# Editing an antibody Fv against an ArsR family regulator

The target was an ArsR family transcriptional regulator from Alteromonadales.

Target sequence (residues cited without a prefix): MLKIQANDSNVMDIFKALADANRRKVIEALYEEDGLSIKQLTHGSTISRQAMTKHLNILIRSKIVTAEFSGKERVHKLNPKAVKVLFDWLAPFAQQWDVRLERLAQQLGEKE

Starting Fv (heavy chain H: and light chain L:, each numbered sequentially): VH: QITLKESGPTLVKPTQTLTLTCTVSGFSLTDSFVHWIRQPPGKALEWLGVIDDEDEKTYNAAFMSRLTITKDNSKNQVVLTMNNMDPVDTATYYCARREIQGNAIDYWGQGTLVTVSS VL: DIQMTQSPSSLSASVGDRVTITCKASQDIDGLLAWYQQKPGKAPKLLIYDESKRATGVPDRFSGSGYGTDFTFTISSLQPEDIATYFCQQGGSDTWTFGQGTKLEIK

Co-folded model of the target and the binder:
Amino acid sequence: MLKIQANDSNVMDIFKALADANRRKVIEALYEEDGLSIKQLTHGSTISRQAMTKHLNILIRSKIVTAEFSGKERVHKLNPKAVKVLFDWLAPFAQQWDVRLERLAQQLGEKE
Amino acid sequence: QITLKESGPTLVKPTQTLTLTCTVSGFSLTDSFVHWIRQPPGKALEWLGVIDDEDEKTYNAAFMSRLTITKDNSKNQVVLTMNNMDPVDTATYYCARREIQGNAIDYWGQGTLVTVSS
Amino acid sequence: DIQMTQSPSSLSASVGDRVTITCKASQDIDGLLAWYQQKPGKAPKLLIYDESKRATGVPDRFSGSGYGTDFTFTISSLQPEDIATYFCQQGGSDTWTFGQGTKLEIK
């Protein structure tokens, strides 16, 4: 039985924040270039400035994004701790599949 | 230091158009959003709409057919226009500032009471 | 629209009492909730934003908390100058809404 209870509320907050396509696009943009302002993140997007503010504040509350001021503008970047929480939650599921696939390969005499 | 002040007529007849001007000081309209909110006497606050730093607007659906918000950044003014006024629109009207990164109003104007009666 | 249901509608308490006011959102607002104080004849003043953060210059006796769609505003020790109406406001959607207000009086 997988033990994930220590991170249930934090993992739930992260998954809930990721459930929106616009928030996932923000995460992708920050992965490519950190230190972006709200104005920069809105540029070339299909959503309004005020919707972007809402999404960024949701991502900050879930700790997926951190923010700091550069002069008068707030700038944003991904929080690697949040990415690690999500990865650690998923890893046991992926590892179990890898073990099963390796056993199958050994039974077939194939090189792994 | 940050101030917003509503100005315009205090008495409007039914069917007329209301125009209110919000004059701001201590901040730039290119770095903030300005909201319009009203409060009928003795009643709850009603959100009317917002204009963002680049003139994009969002309106309360109940008012959007007769509501227009515009601004002039160089004059530090935000203008509310509401058509076809009715006595139920009698309220104190506020303009209010939100920072681009915020989800709440940090500064309010003092408000202006607009009475709609024949 | 997201409806904000605030309770109680009025409240009477003594100086020094702990006062609690609640708001319930009709759907998830991701904790983007503010509390305002409005004294008679005055514009509202921001007290709490993002569910639990105090605005600049707001005394420590004011606090906010919440989970899901249920939010609580607390005055830990009521002072005479706290006579006012208190409103919650959701910022979780592009169209904002306010609670109906709670009128707070001193006994």

All structures and outcomes described here were predicted by computation, and none was measured in an experiment.

## Trial 1. L:serine 93 to tyrosine

Changing L:serine 93 to tyrosine in CDR-L3 made predicted affinity fall sharply. The serine had only grazed the target's Lys54, and the variant could not be placed on the target with confidence. An aromatic ring may have been too large for this part of the loop. The starting design remained the reference.

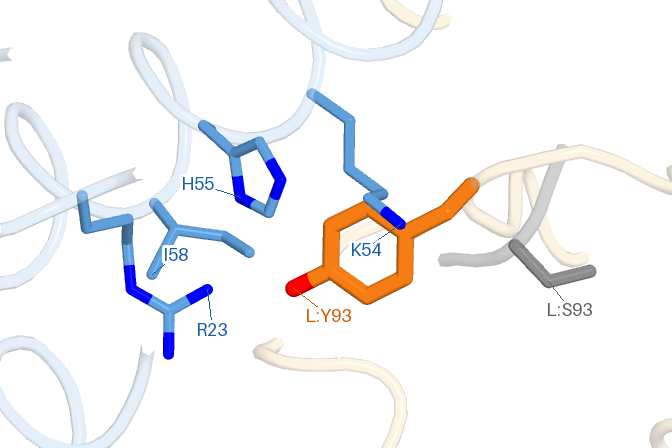
L:serine 93 to tyrosine, overlaid on the reference pose near Arg23, Lys54, His55 and Ile58, with the old side chain gray, the new one orange and target residues blue. The close-ups each come from a single predicted structure, whose polar contacts are dashed; the text goes by what most predictions agree on, which may be fewer bonds.

## Trial 2. H:asparagine 103 to isoleucine

In CDR-H3, H:asparagine 103 to isoleucine left predicted affinity about the same and was not kept. Asparagine had marginal contact with Thr53, Lys54 and Asn57, and isoleucine with only Thr53 and Asn57. At this stage the amide apparently offered no advantage over a similarly sized hydrophobic group.

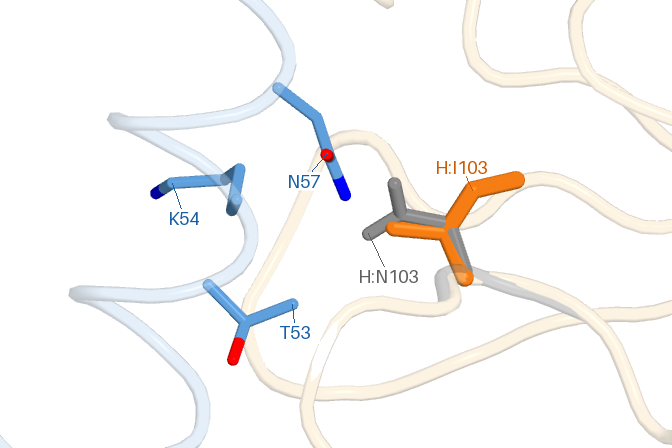
H:asparagine 103 to isoleucine beside Thr53, Lys54 and Asn57.

## Trial 3. L:serine 93 to proline

The edit of L:serine 93 to proline gave a much poorer predicted binder. As with tyrosine, no reliable complex emerged. Proline restricts the backbone and removes its amide hydrogen, so the two results suggested that serine mattered more for the shape of CDR-L3 than for its faint contact with Lys54.

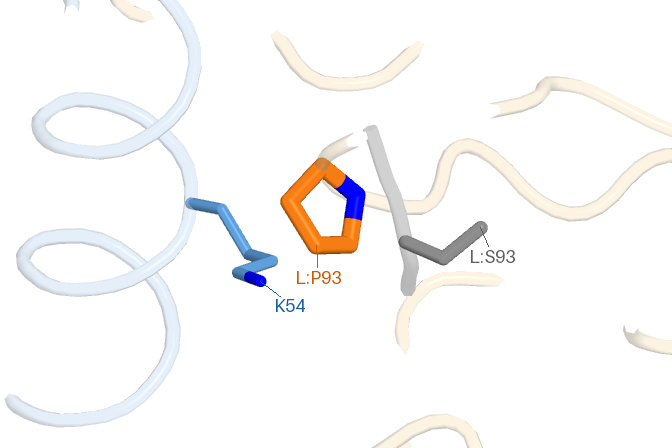
L:serine 93 to proline, overlaid on the reference pose near Lys54.

## Trial 4. H:glutamine 101 to leucine

Changing H:glutamine 101 to leucine in CDR-H3 was predicted to impair binding severely. Glutamine had rested against Phe69 and Arg74 and made a backbone hydrogen bond to Asn57, whereas the variant's placement was uncertain. A branched, wholly nonpolar side chain may have been a poor neighbour for the charged arginine.

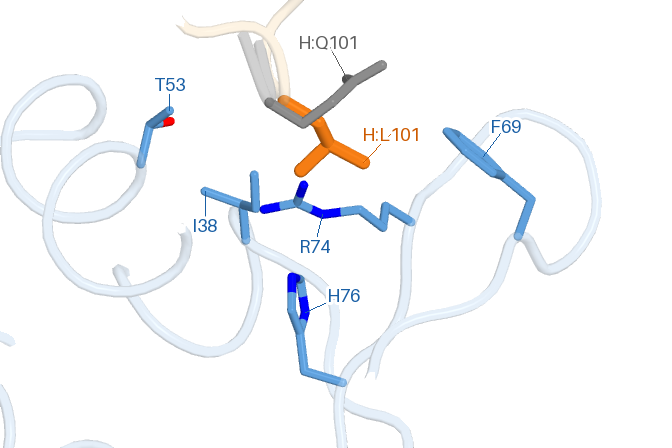
H:glutamine 101 to leucine, overlaid on the reference pose among Ile38, Thr53, Phe69, Arg74 and His76.

## Trial 5. H:valine 50 to asparagine

With the CDR-H2 edit of H:valine 50 to asparagine, the modelled interaction got weaker. Valine had scarcely reached Gln50, while asparagine formed a hydrogen bond with it. The contacts alone did not explain the loss, although the new bond may not have repaid the cost of stripping water from an amide.

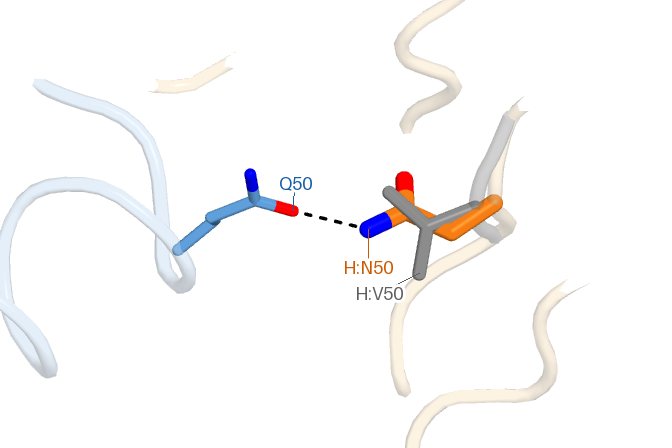
H:valine 50 to asparagine next to the target's Gln50.

## Trial 6. H:glutamine 101 to histidine

Changing H:glutamine 101 to histidine made predicted affinity rise. Histidine preserved the backbone hydrogen bond to Asn57 and the packing against Arg74, and it lay against Ile38 in place of Phe69. Its flat, polar ring plausibly supplied a packing surface while keeping the polarity that leucine lacked. This variant became the reference.

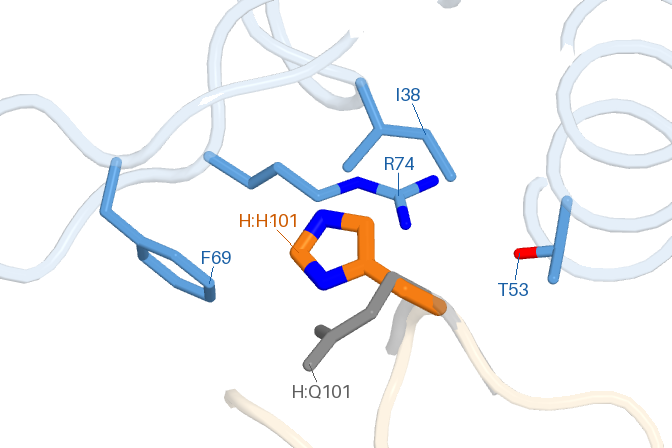
H:glutamine 101 to histidine among Ile38, Thr53, Phe69 and Arg74.

## Trial 7. L:glycine 91 to methionine

After the edit of L:glycine 91 to methionine in CDR-L3, predicted affinity was lower. Both residues merely brushed Lys54. Elsewhere, L:Leu32 gained contact with Lys54, the Lys39 salt bridge passed from H:Asp31 to H:Glu54, and Arg49 lost its packing against H:Asp53 and H:Ile100. The added bulk seemed to shift the interface without making a useful contact itself.

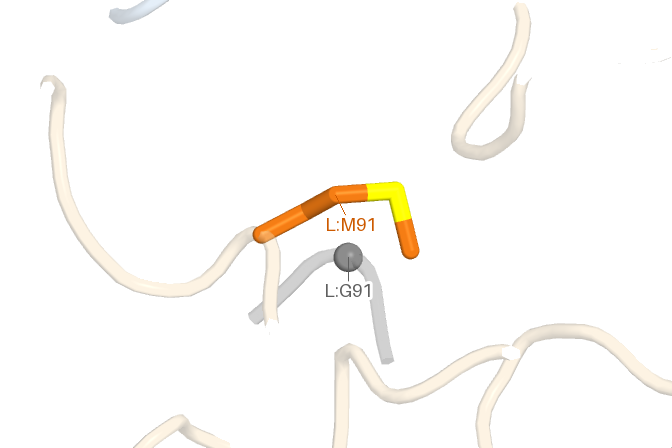
L:glycine 91 to methionine, with no target residue near enough to be drawn.

## Trial 8. H:glycine 102 to isoleucine

In CDR-H3, H:glycine 102 to isoleucine produced a poorer predicted binder. Contact with Thr53 and Asn57 stayed marginal, and L:Leu32 gained packing against Lys54, so no lost interaction accounted for the result. Glycine may have allowed a loop conformation that a branched residue adopts less easily.

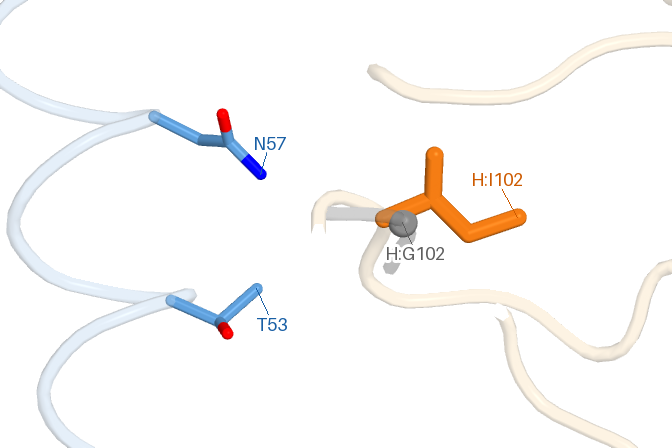
H:glycine 102 to isoleucine beside Thr53 and Asn57.

## Trial 9. H:phenylalanine 33 to asparagine

The CDR-H1 edit of H:phenylalanine 33 to asparagine caused a steep fall in predicted affinity. The ring had lain against Arg49 and Gln50, and without it no dependable binding arrangement was found. A small amide probably could not replace the broad surface offered to those two long side chains.

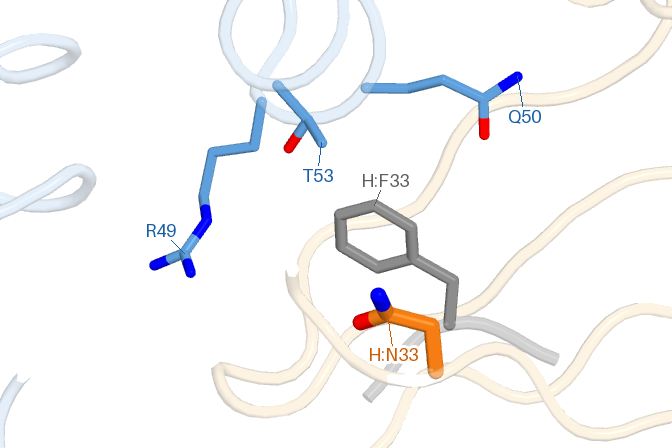
H:phenylalanine 33 to asparagine with Arg49, Gln50 and Thr53.

## Trial 10. H:asparagine 103 to tyrosine

Changing H:asparagine 103 to tyrosine made the modelled interaction much weaker. In the current reference the asparagine packed against Asn57, which tyrosine only skimmed. H:Glu54 gained contact with Lys39, but the H:Asp31 salt bridge disappeared, as did packing of H:Phe33 with Gln50 and H:Asp53 with Arg49. Since isoleucine had been tolerated earlier, size was the likelier problem.

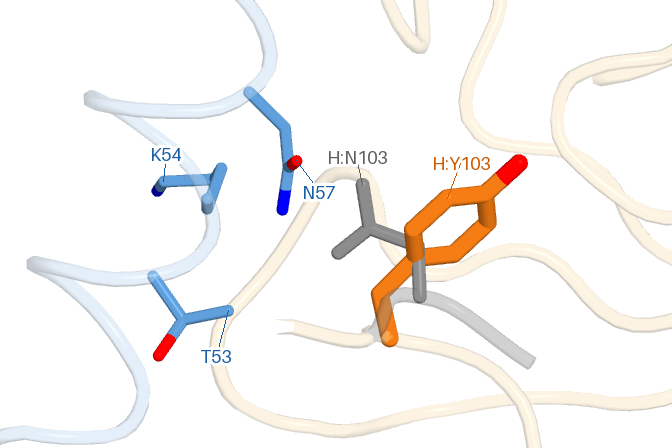
H:asparagine 103 to tyrosine beside Thr53, Lys54 and Asn57.

## Trial 11. H:isoleucine 100 to asparagine

The edit of H:isoleucine 100 to asparagine in CDR-H3 gave a far poorer predicted binder. The backbone hydrogen bond to Thr53 survived, but packing against Ile38 and Arg49 did not. The three contacts lost elsewhere in trial 10 were lost again, despite gains at Lys39 and Phe69. This pointed to a need for a hydrophobic side chain here.

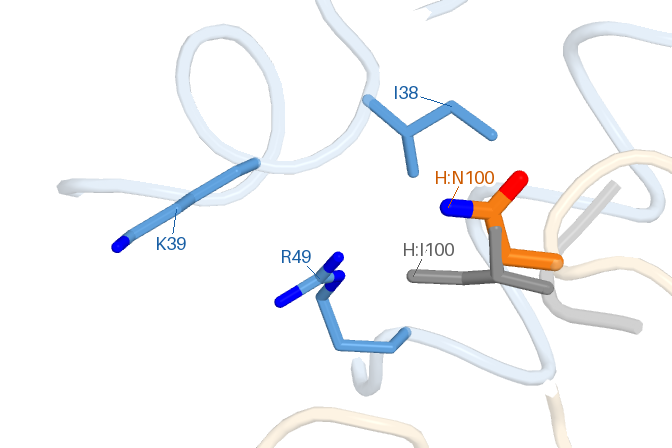
H:isoleucine 100 to asparagine with Ile38, Lys39 and Arg49.

## Trial 12. H:aspartate 53 to tyrosine

In CDR-H2, H:aspartate 53 to tyrosine was predicted to impair binding greatly. Tyrosine still packed against Arg49, reached Lys39 and hydrogen-bonded to Thr42, but gave up the aspartate's salt bridge to Arg49. H:Asp52 and H:Glu56 paired with that arginine instead, while H:Ile100 lost its hold on Arg49 and Thr53, and L:Leu32 on Ile58. The rearrangement may have cost as much as the missing charge.

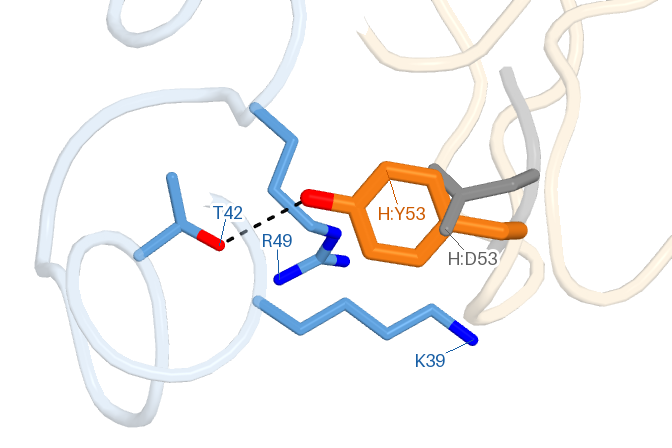
H:aspartate 53 to tyrosine among Lys39, Thr42 and Arg49.

## Trial 13. H:glycine 102 to valine

On changing H:glycine 102 to valine, predicted affinity fell. Like glycine, valine hardly engaged Thr53 or Asn57. L:Leu32 again gained contact with Lys54, but H:Ile100 no longer packed against Arg49, nor H:His101 against Ile38. Both β-branched replacements thus fitted the idea that CDR-H3 needed glycine's small size or flexibility.

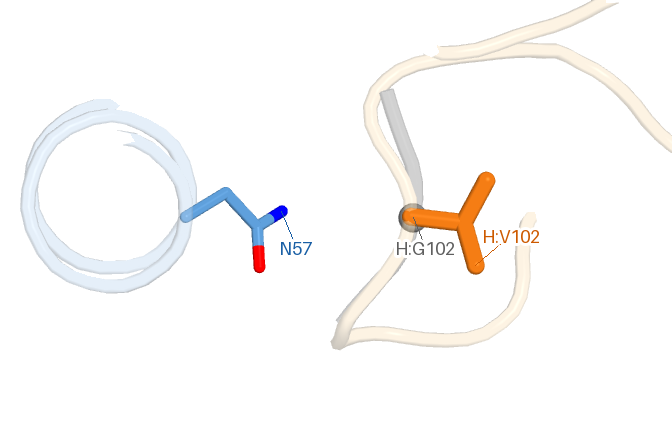
H:glycine 102 to valine next to Asn57.

## Trial 14. L:aspartate 30 to tryptophan

In CDR-L1, L:aspartate 30 to tryptophan was predicted to improve binding. Aspartate had packed against Ile58 and made a backbone hydrogen bond to Arg61. Tryptophan kept both and added Asp13, Lys16, Ala17 and Ser62, while L:Leu32 moved from Ile58 to Asn57 and Arg61.

The indole probably helped by covering helical surface beyond the reach of aspartate. Removing the charge may have cost little, because the aspartate's initial salt bridge to Lys16 was already absent from the reference. The variant, which also carried H:His101, became the new reference.

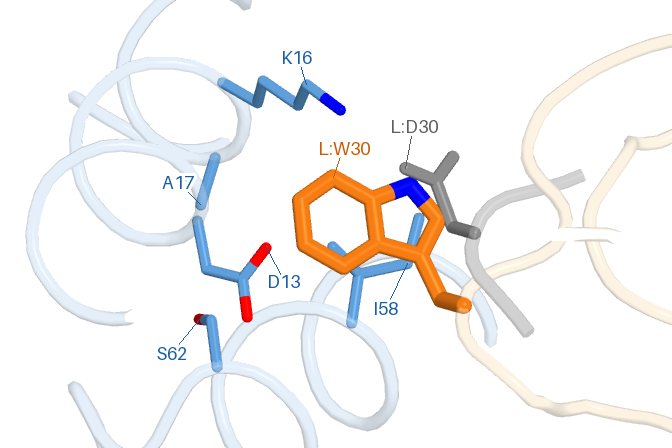
L:aspartate 30 to tryptophan among Asp13, Lys16, Ala17, Ile58 and Ser62.

## Trial 15. L:glycine 92 to serine

With the CDR-L3 edit of L:glycine 92 to serine, predicted affinity was essentially unchanged. Both residues made only glancing contact with Lys54 and Ile58, although L:Trp30 gained packing against Arg61. There appeared to be room for a small side chain, but the edit was not carried forward.

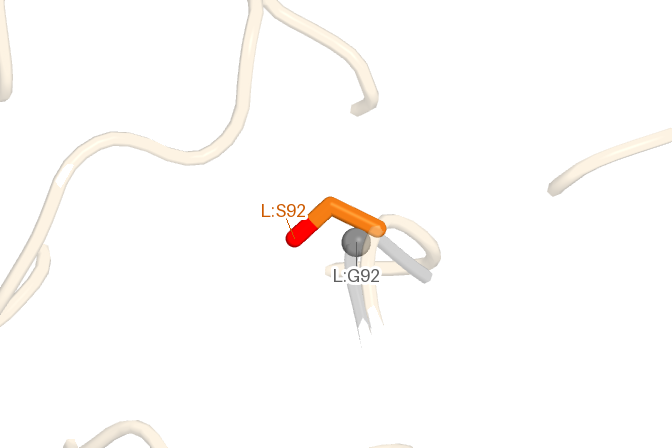
L:glycine 92 to serine, with no target residue close enough to be shown.

## Trial 16. L:glycine 92 to tryptophan

Changing L:glycine 92 to tryptophan left predicted affinity far lower. The indole packed against Lys54 and Ile58, and H:Thr30 gained a backbone hydrogen bond to Lys39. However, H:Asp52 lost its hydrogen bond and packing with Arg49, and H:Asn103 its packing with Asn57. The local gain seemingly came at the expense of the heavy chain's fit.

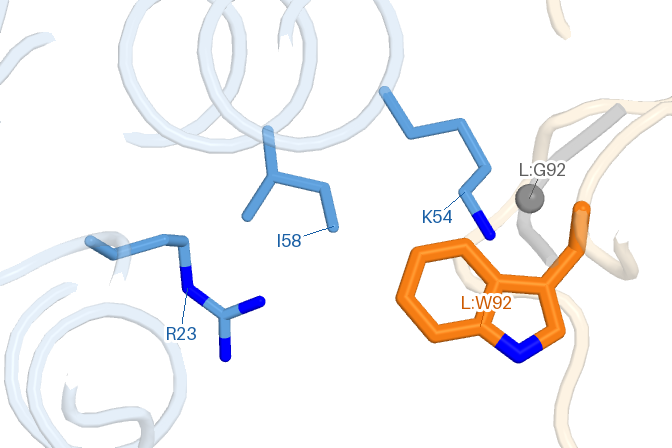
L:glycine 92 to tryptophan with Arg23, Lys54 and Ile58.

## Trial 17. H:valine 50 to tyrosine

The edit of H:valine 50 to tyrosine yielded a much poorer predicted binder. Valine packed against Gln50 in this reference, whereas the variant could not be positioned reliably. Together with the asparagine result, this suggested a site suited to a compact, nonpolar residue.

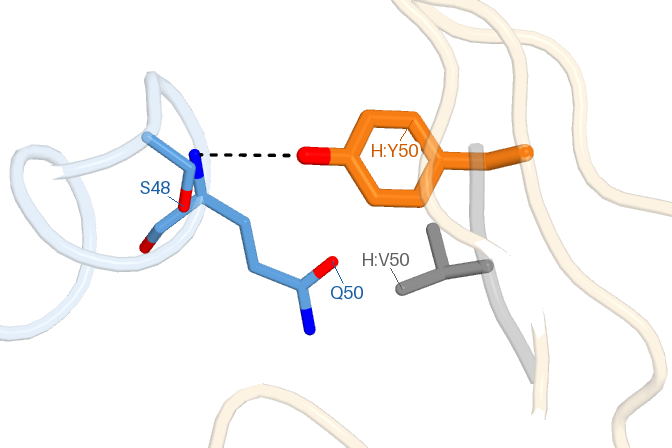
H:valine 50 to tyrosine beside the target's Ser48 and Gln50.

## Trial 18. H:arginine 98 to tyrosine

After the edit of H:arginine 98 to tyrosine in CDR-H3, the modelled interaction got much weaker. Arginine had only lightly touched Gln50 and Thr53, while tyrosine packed against Thr53 and hydrogen-bonded to Asn57. H:Phe33 and H:His101 also gained contacts, but Gln50 lost its packing with H:Asp52 and its hydrogen bond with H:Thr58, and H:Ile100 ceased to pack against Arg49. The arginine may have helped organise the loops around Arg49 and Gln50.

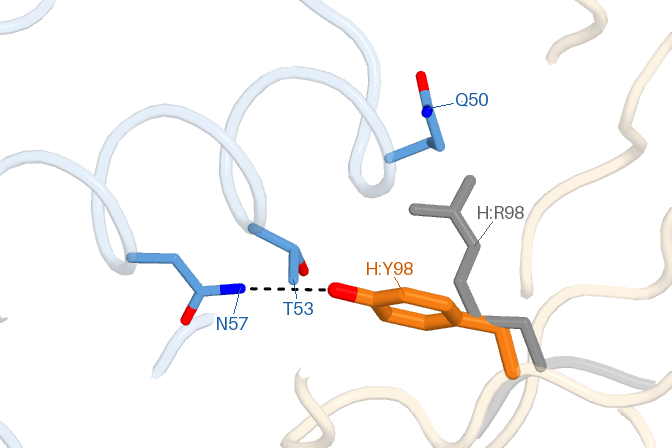
H:arginine 98 to tyrosine among Gln50, Thr53 and Asn57.

## The resulting design

The best design was the reference established in trial 14, which combined H:glutamine 101 to histidine with L:aspartate 30 to tryptophan. It was a better predicted binder than the starting Fv, and its interface was modelled with moderate confidence.

Final sequence: VH: QITLKESGPTLVKPTQTLTLTCTVSGFSLTDSFVHWIRQPPGKALEWLGVIDDEDEKTYNAAFMSRLTITKDNSKNQVVLTMNNMDPVDTATYYCARREIHGNAIDYWGQGTLVTVSS VL: DIQMTQSPSSLSASVGDRVTITCKASQDIWGLLAWYQQKPGKAPKLLIYDESKRATGVPDRFSGSGYGTDFTFTISSLQPEDIATYFCQQGGSDTWTFGQGTKLEIK

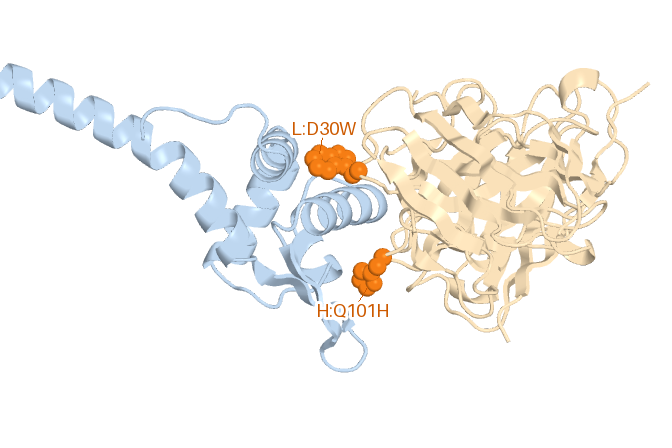
The whole final complex, with the target pale blue, the binder pale orange and the side chains that differ from the start as orange spheres.

## What the target asks of a binder

In the heavy chain, the predictions favored a mixture of packing and charge around Arg49 and Gln50: an aromatic ring at H:Phe33, a compact nonpolar residue at H:Val50, an acid at H:Asp53 and a hydrophobic side chain at H:Ile100. Beside Ile38 and Arg74, they preferred the polar ring of H:His101 to glutamine or leucine. H:Asp52, H:Glu54 and H:Thr58 added polar contacts with Arg49 or Gln50 but were not varied.

In the light chain, the predictions favored a large aromatic residue, L:Trp30, over the helical patch formed by Asp13, Lys16, Ala17, Ile58 and Ser62. Across both chains, acids met the target's basic residues, pairing H:Asp31 with Lys39, L:Asp28 with Lys16, L:Glu51 with Arg61 and L:Asp94 with Lys54, although no edit tested these bridges directly.

The predictions disfavored bulky replacements at L:Gly91, L:Gly92, L:Ser93, H:Val50, H:Gly102 and H:Asn103, as well as proline at L:Ser93 and tyrosine at H:Arg98. Residues with little direct contact were often sensitive to change. Added contacts were favored where they left the arrangement around Arg49 and Gln50 intact.